Side-chain replacements in a nanobody designed against a Marinomonas thioesterase

The target was 4-hydroxybenzoyl-CoA thioesterase from Marinomonas.

Target sequence: MQGKVQIKVRGFHLDIFQHVNNARYLEFLEEGRWAFFDEFNIGDDLLKQGIIWAIVNINIDFKAEASFGDVLEIDTQFTKLGNRSITMKQRIVNIANDKLVVEADVTYVCFSKEHNGAIPLPDDYRKKIAQAIG

Starting nanobody: DVQLQASGGGSVQAGGSLRLSCVASQNISTEYGMGWYRQVPGSQRERVAFIVSDLTLYAGSVEGRFTISRDNAKNSIYLQMNNLKPEDSAVYYCRASTDGDYWGQGTQVTVSS

Structure prediction before any mutation:
Amino acid sequence: MQGKVQIKVRGFHLDIFQHVNNARYLEFLEEGRWAFFDEFNIGDDLLKQGIIWAIVNINIDFKAEASFGDVLEIDTQFTKLGNRSITMKQRIVNIANDKLVVEADVTYVCFSKEHNGAIPLPDDYRKKIAQAIG
Amino acid sequence: DVQLQASGGGSVQAGGSLRLSCVASQNISTEYGMGWYRQVPGSQRERVAFIVSDLTLYAGSVEGRFTISRDNAKNSIYLQMNNLKPEDSAVYYCRASTDGDYWGQGTQVTVSS
């Protein structure tokens, strides 16, 4: 299962060299993950149970630059499933030329407010994520 | 970079058993998924069985008859197929879902009436 969302590059995204600021790519990746969670219907239900997904690691590679008016497609998918952790792969592609702009791995850990610490994901969500990988 | 070699296909009578094997060229963390898929000519490839971490998934048509297992010491997954039916005839492919998708060459399973 793969989520897709598009973002058009605007002037406020750019640095003084007229390229997208590197920090903006992290924001684009976040938008991609939320679009995926909304479609997968995972974040809302976990939040109601007092369960928080906390990012513990982002590994990001900047492969190419993007400029004003470019349309960037953010692809998001689950790639790893641990007992307490989930890893997502994200890619940002410039749709005009199919160039890979960003590639990233984002790792979440499941936390419970009640236990004040990391917990295993609920079994039904672990199975749902396994189905999305498979 | 991951290469997969599937084997164990063949011809059997209905009600028989086969065991498929898939060997990966390198160790793959159990947190990544691996599985078996099958395809008959003219149809889309379908998931038969999948394993990731401690979870196993099966197609409804094979549940109770097929068992996926994983031996990480041998870089391998297996599919034990019992009580085979003519409808199970297909090319069976193994898959590793890591940073990319890697597929084996496939192995033919043929079940006679």

All structures and outcomes here were computed rather than measured, with each effect resting on how a structure prediction rated the interface.

The first mutant, Ser97→Ile in CDR3 (numbered sequentially along the chain), came out ahead of the starting design in the prediction. Serine had only grazed the target's Thr79 and Ile133, whereas isoleucine packed against Ile133, near the end of a helix. Pairing two hydrophobic side chains probably accounted for the gain. This mutant became the parent, the design on which further replacements were made.

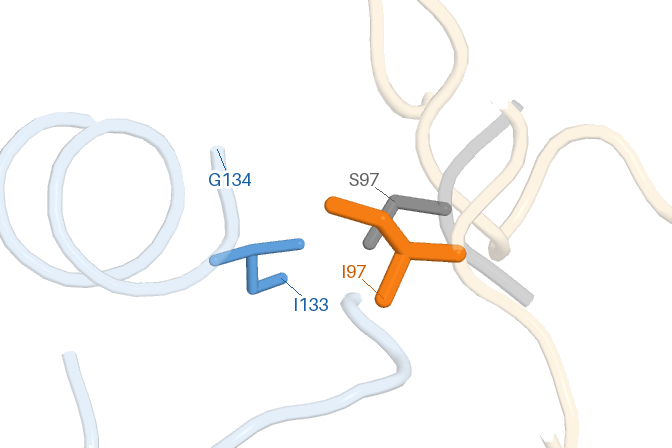
Ser97→Ile, with the old side chain in gray, the new one in orange and target residues Ile133 and Gly134 in blue. These views use one predicted model apiece and draw its polar contacts as dashes; the description keeps to bonds found in a majority of the models.

Ile97→Gln fell behind the parent. Glutamine still lay against the target's Ile133 and added a hydrogen bond to its backbone, but the binder's framework residue Tyr37 lost its bond to the backbone of target Gly134. One hydrogen bond had been traded for another, and a polar amide was likely a poorer neighbor for Ile133.

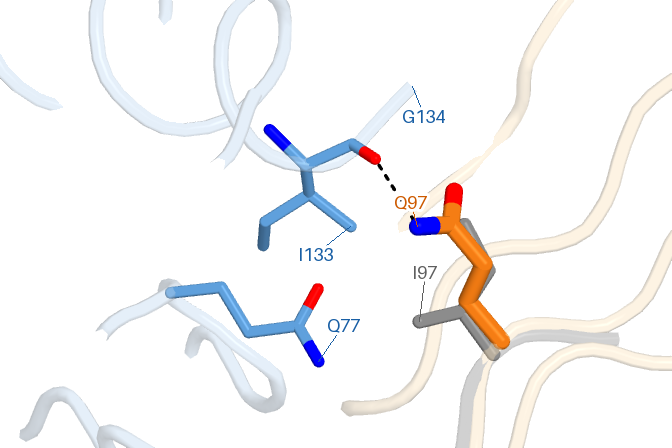
Ile97→Gln beside target residues Gln77, Ile133 and Gly134.

With Val52→Ile in CDR2, the prediction stayed about level. Isoleucine kept valine's contacts with the target's Leu81 and Ala130 and also reached Ile133, while the binder's Ser53 switched its hydrogen bond from target Arg126 to the Leu81 backbone. This hydrophobic patch seemed to accept an extra carbon without benefiting from it, and the parent kept valine.

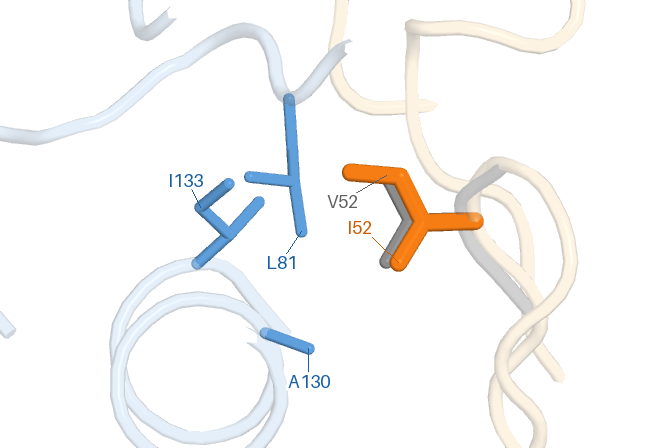
Val52→Ile with Leu81, Ala130 and Ile133 of the target.

Ile97→Gly left the design far behind the parent. Glycine gave up the packing on target Ile133 and merely brushed Thr79. The nanobody also shifted on the target, and its Leu57 lost contact with target Lys127. The isoleucine side chain may therefore have helped to seat the whole binder, and glycine could also have loosened CDR3.

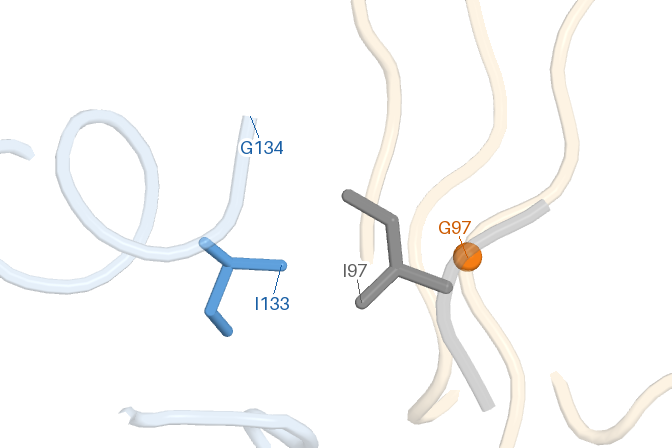
Ile97→Gly next to the target's Ile133 and Gly134.

The CDR2 mutant Phe50→Val came out behind. The phenyl ring had rested on Ile133 and Gly134, at the end of the target chain, while valine made only a glancing contact with Gly134. Although hydrophobic, valine was apparently too short to cover that surface.

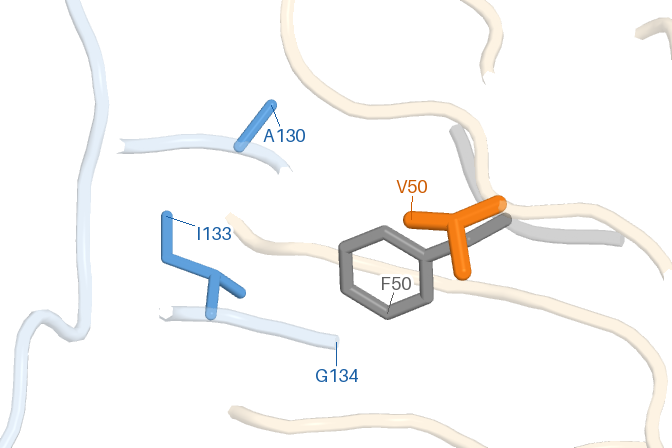
Phe50→Val with target residues Ala130, Ile133 and Gly134.

Asp54→Tyr, also in CDR2, trailed the parent. Aspartate had formed a salt bridge with Arg126 on the target helix, and tyrosine found no lasting partner. Elsewhere, the binder's Glu31 gained a salt bridge to target Lys80, and its Ser53 gained packing on target Leu81 and a hydrogen bond to that residue's backbone. These additions seemingly did not make up for the lost charge pair.

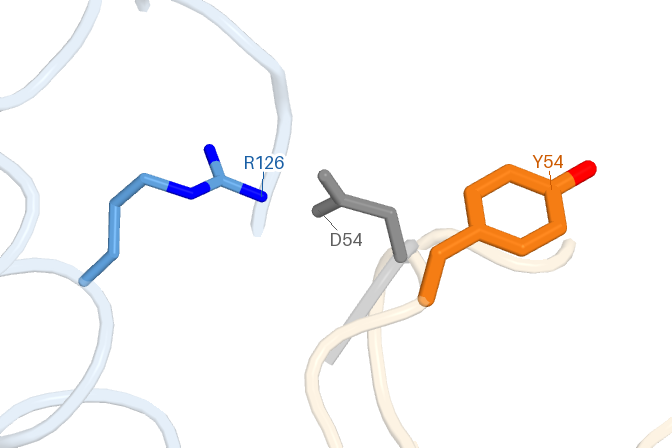
Asp54→Tyr and the target's Arg126.

The prediction placed Phe50→Met behind the parent. Methionine touched the same target residues as phenylalanine, Ile133 and Gly134, so its own contacts did not explain the result. However, the binder's Leu57 came off target Lys127, and its Asp99 ended up near the like charge of target Asp105. A flexible chain may have supported the interface less well than a rigid ring.

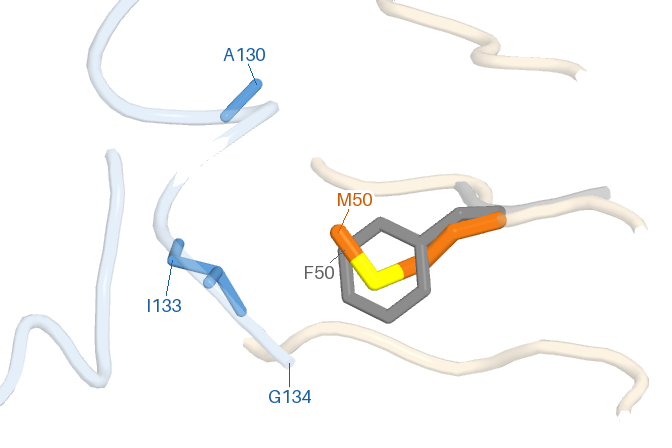
Phe50→Met alongside Ala130, Ile133 and Gly134 of the target.

Arg95→Glu, a charge reversal in CDR3, finished far behind. Arginine only skimmed the target's Gly134 in the parent, although it had hydrogen-bonded to that backbone in the starting design. The mutant could not be placed reliably on the target, so the cause remained uncertain. Possibly a negative charge was unwelcome near the oxygen atoms at the end of the target chain.

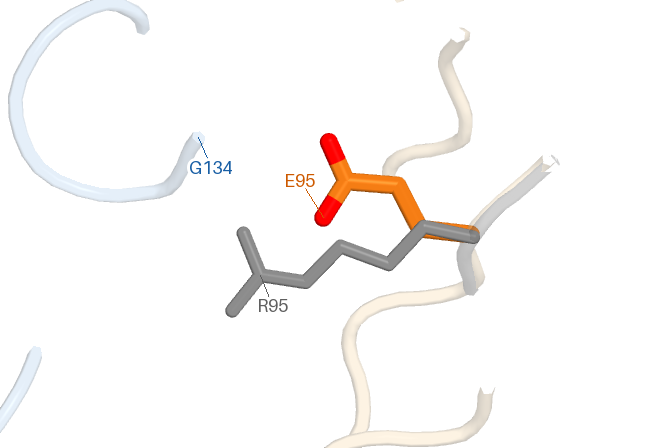
Arg95→Glu laid onto the parent's pose, with target Gly134.

In CDR1, Glu31→Thr dropped far behind the parent. Glutamate had stretched along the target's Lys80, Leu81 and Gly82, where a strand runs into a loop. Threonine preserved the backbone-to-backbone hydrogen bond with Leu81 but packed on that residue alone. The main-chain pairing thus appeared insufficient without glutamate's reach, and perhaps its negative charge near Lys80.

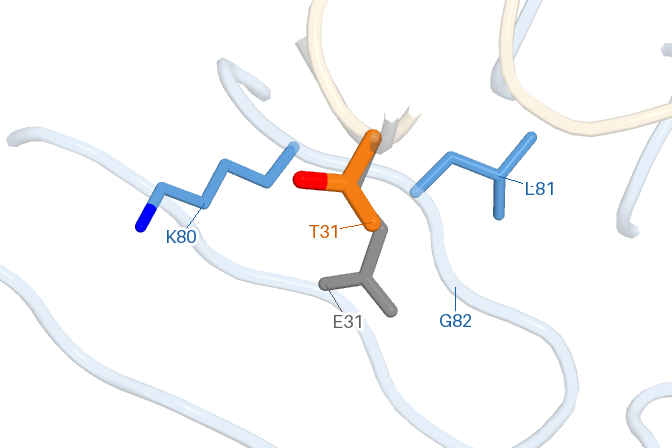
Glu31→Thr with target residues Lys80, Leu81 and Gly82.

At the next position, Tyr32→Asp came out behind. Tyrosine had covered Thr79 and Lys80 on the target strand. Aspartate stayed against Lys80 and formed a salt bridge with it, but the Thr79 contact disappeared, as did the packing of the binder's Glu31 on Lys80. The ring's broad surface was probably worth more here than the new ion pair.

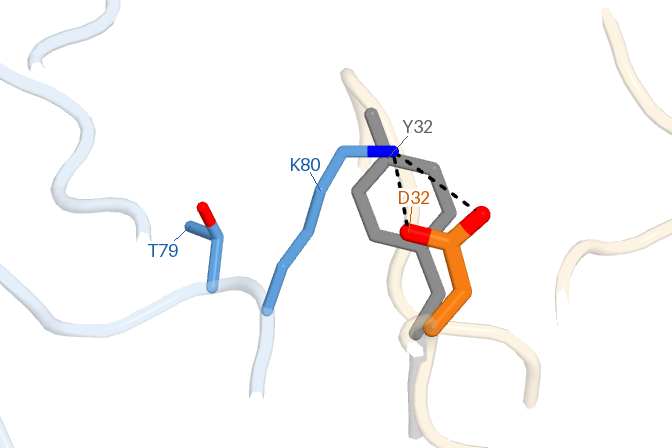
Tyr32→Asp beside the target's Thr79 and Lys80.

Ser53→Lys in CDR2 put the mutant far behind in the prediction. Serine had made a hydrogen bond with the target's Arg126, and with lysine no dependable arrangement of the complex emerged. A long, positive side chain could have crowded the site or repelled the arginine, but there were no trustworthy contacts to confirm either idea.

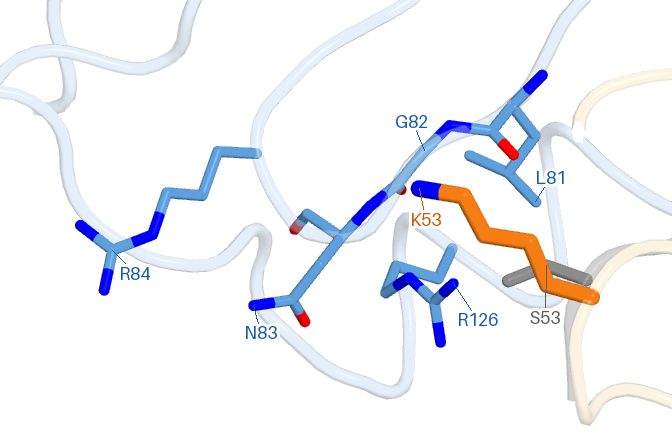
Ser53→Lys superimposed on the parent's pose, with target Leu81, Gly82, Asn83, Arg84 and Arg126.

Leu55→Val in CDR2 moved ahead of the parent. Leucine had packed against Arg126 and Ala130 on the target helix, and valine held both while adding Lys127. The binder's Ser53 also settled against target Leu81. The more compact side chain may have let the loop fit the target more closely. This mutant, carrying Ile97 and Val55, became the new parent.

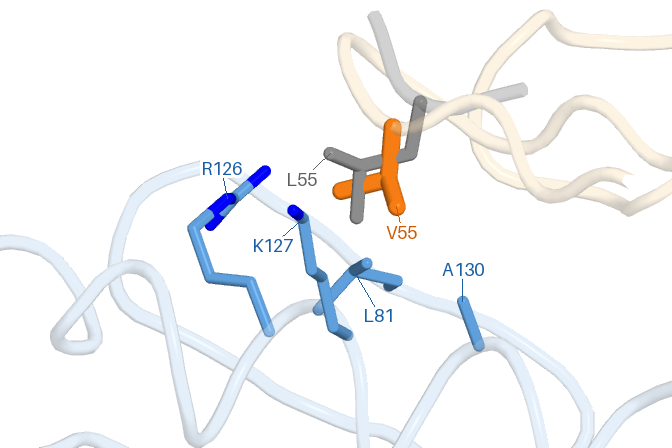
Leu55→Val among target residues Leu81, Arg126, Lys127 and Ala130.

Against that parent, Phe50→Ala came out behind. The ring's contacts with target Ile133 and Gly134 vanished, and alanine made no consistent ones of its own. The binder's Val52 now reached Ile133, but its Ile97 no longer did. As with valine and methionine, the result suggested that position 50 was better served by a large, flat side chain.

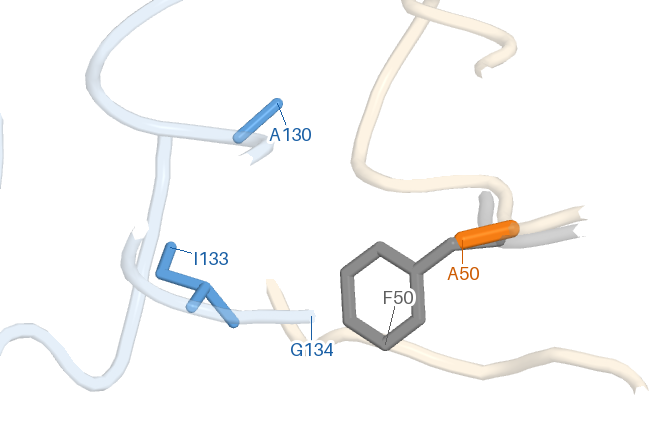
Phe50→Ala near the target's Ala130, Ile133 and Gly134.

The CDR2 replacement Leu57→Ser lagged behind the parent. Leucine had spanned Lys127, Ala130 and Gln131 on one face of the target helix, and serine held on to none of them. Lysine and glutamine have nonpolar stems that, together with alanine, can form a bed for leucine. Serine was presumably too small and polar to use it.

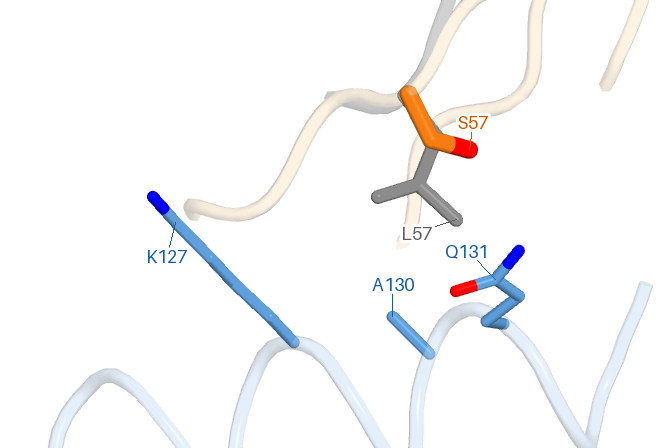
Leu57→Ser with Lys127, Ala130 and Gln131 of the target.

Asp99→Ser in CDR3 ended roughly even with the parent. Serine packed against the target's strand residue Lys89, which aspartate had hardly reached, while the binder's Val55 lost its contact with target Lys127. The two changes may have offset each other, and the replacement was not carried forward.

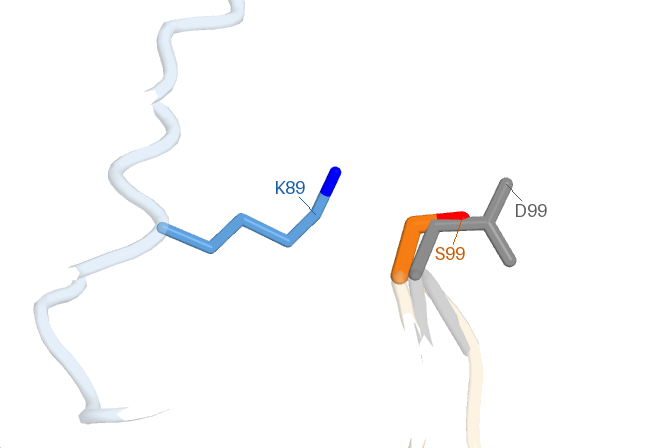
Asp99→Ser and target residue Lys89.

Asp54→His landed behind in the prediction. The salt bridge to target Arg126 was lost, and histidine formed no stable contact in its place. As with tyrosine at this position, the binder's Glu31 gained a salt bridge to target Lys80 without restoring the design. Both mutants pointed to the value of a negative charge facing Arg126.

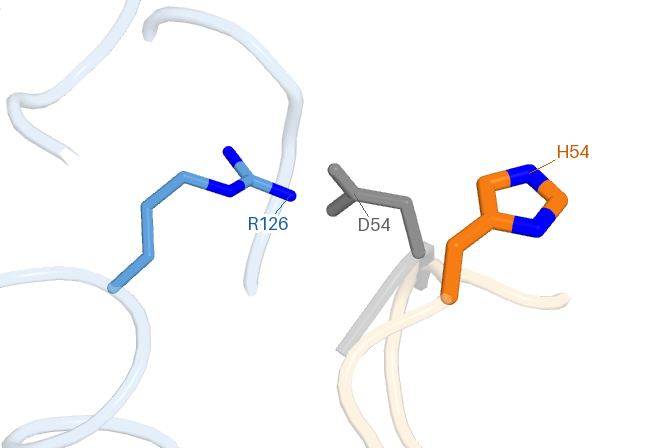
Asp54→His next to Arg126 of the target.

The best design overall combined Ser97→Ile with Leu55→Val. It came out far ahead of the starting nanobody, and its interface was predicted with confidence.

Final nanobody: DVQLQASGGGSVQAGGSLRLSCVASQNISTEYGMGWYRQVPGSQRERVAFIVSDVTLYAGSVEGRFTISRDNAKNSIYLQMNNLKPEDSAVYYCRAITDGDYWGQGTQVTVSS

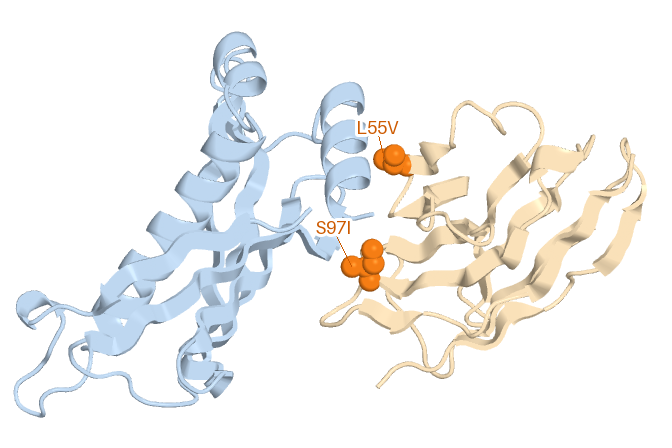
The whole final complex, with the target in pale blue, the binder in pale orange and the changed side chains, Val55 and Ile97, as orange spheres.

Taken together, the predictions favored a binder that covered the target's last helix with well-fitted hydrophobic side chains. On the nanobody, that meant isoleucine at 97 and an aromatic ring at 50 against target Ile133, a compact valine at 55 and leucine at 57 around target Lys127 and Ala130, and either valine or isoleucine at 52. Target Arg126 was best met by a small polar serine at 53 and an acidic aspartate at 54. Along the target strand, the binder's long Glu31 and aromatic Tyr32 were preferred, while its framework residues Tyr37 and Arg47, which were never varied, supplied hydrogen bonds to the target backbone.

The predictions went most strongly against glycine at binder position 97, threonine at 31, lysine at 53 and glutamate in place of Arg95. They also disfavored giving up the ring at 50, the leucine at 57 or the charge at 54. A new hydrogen bond or salt bridge did not make up for replacing a well-packed hydrophobic or aromatic side chain.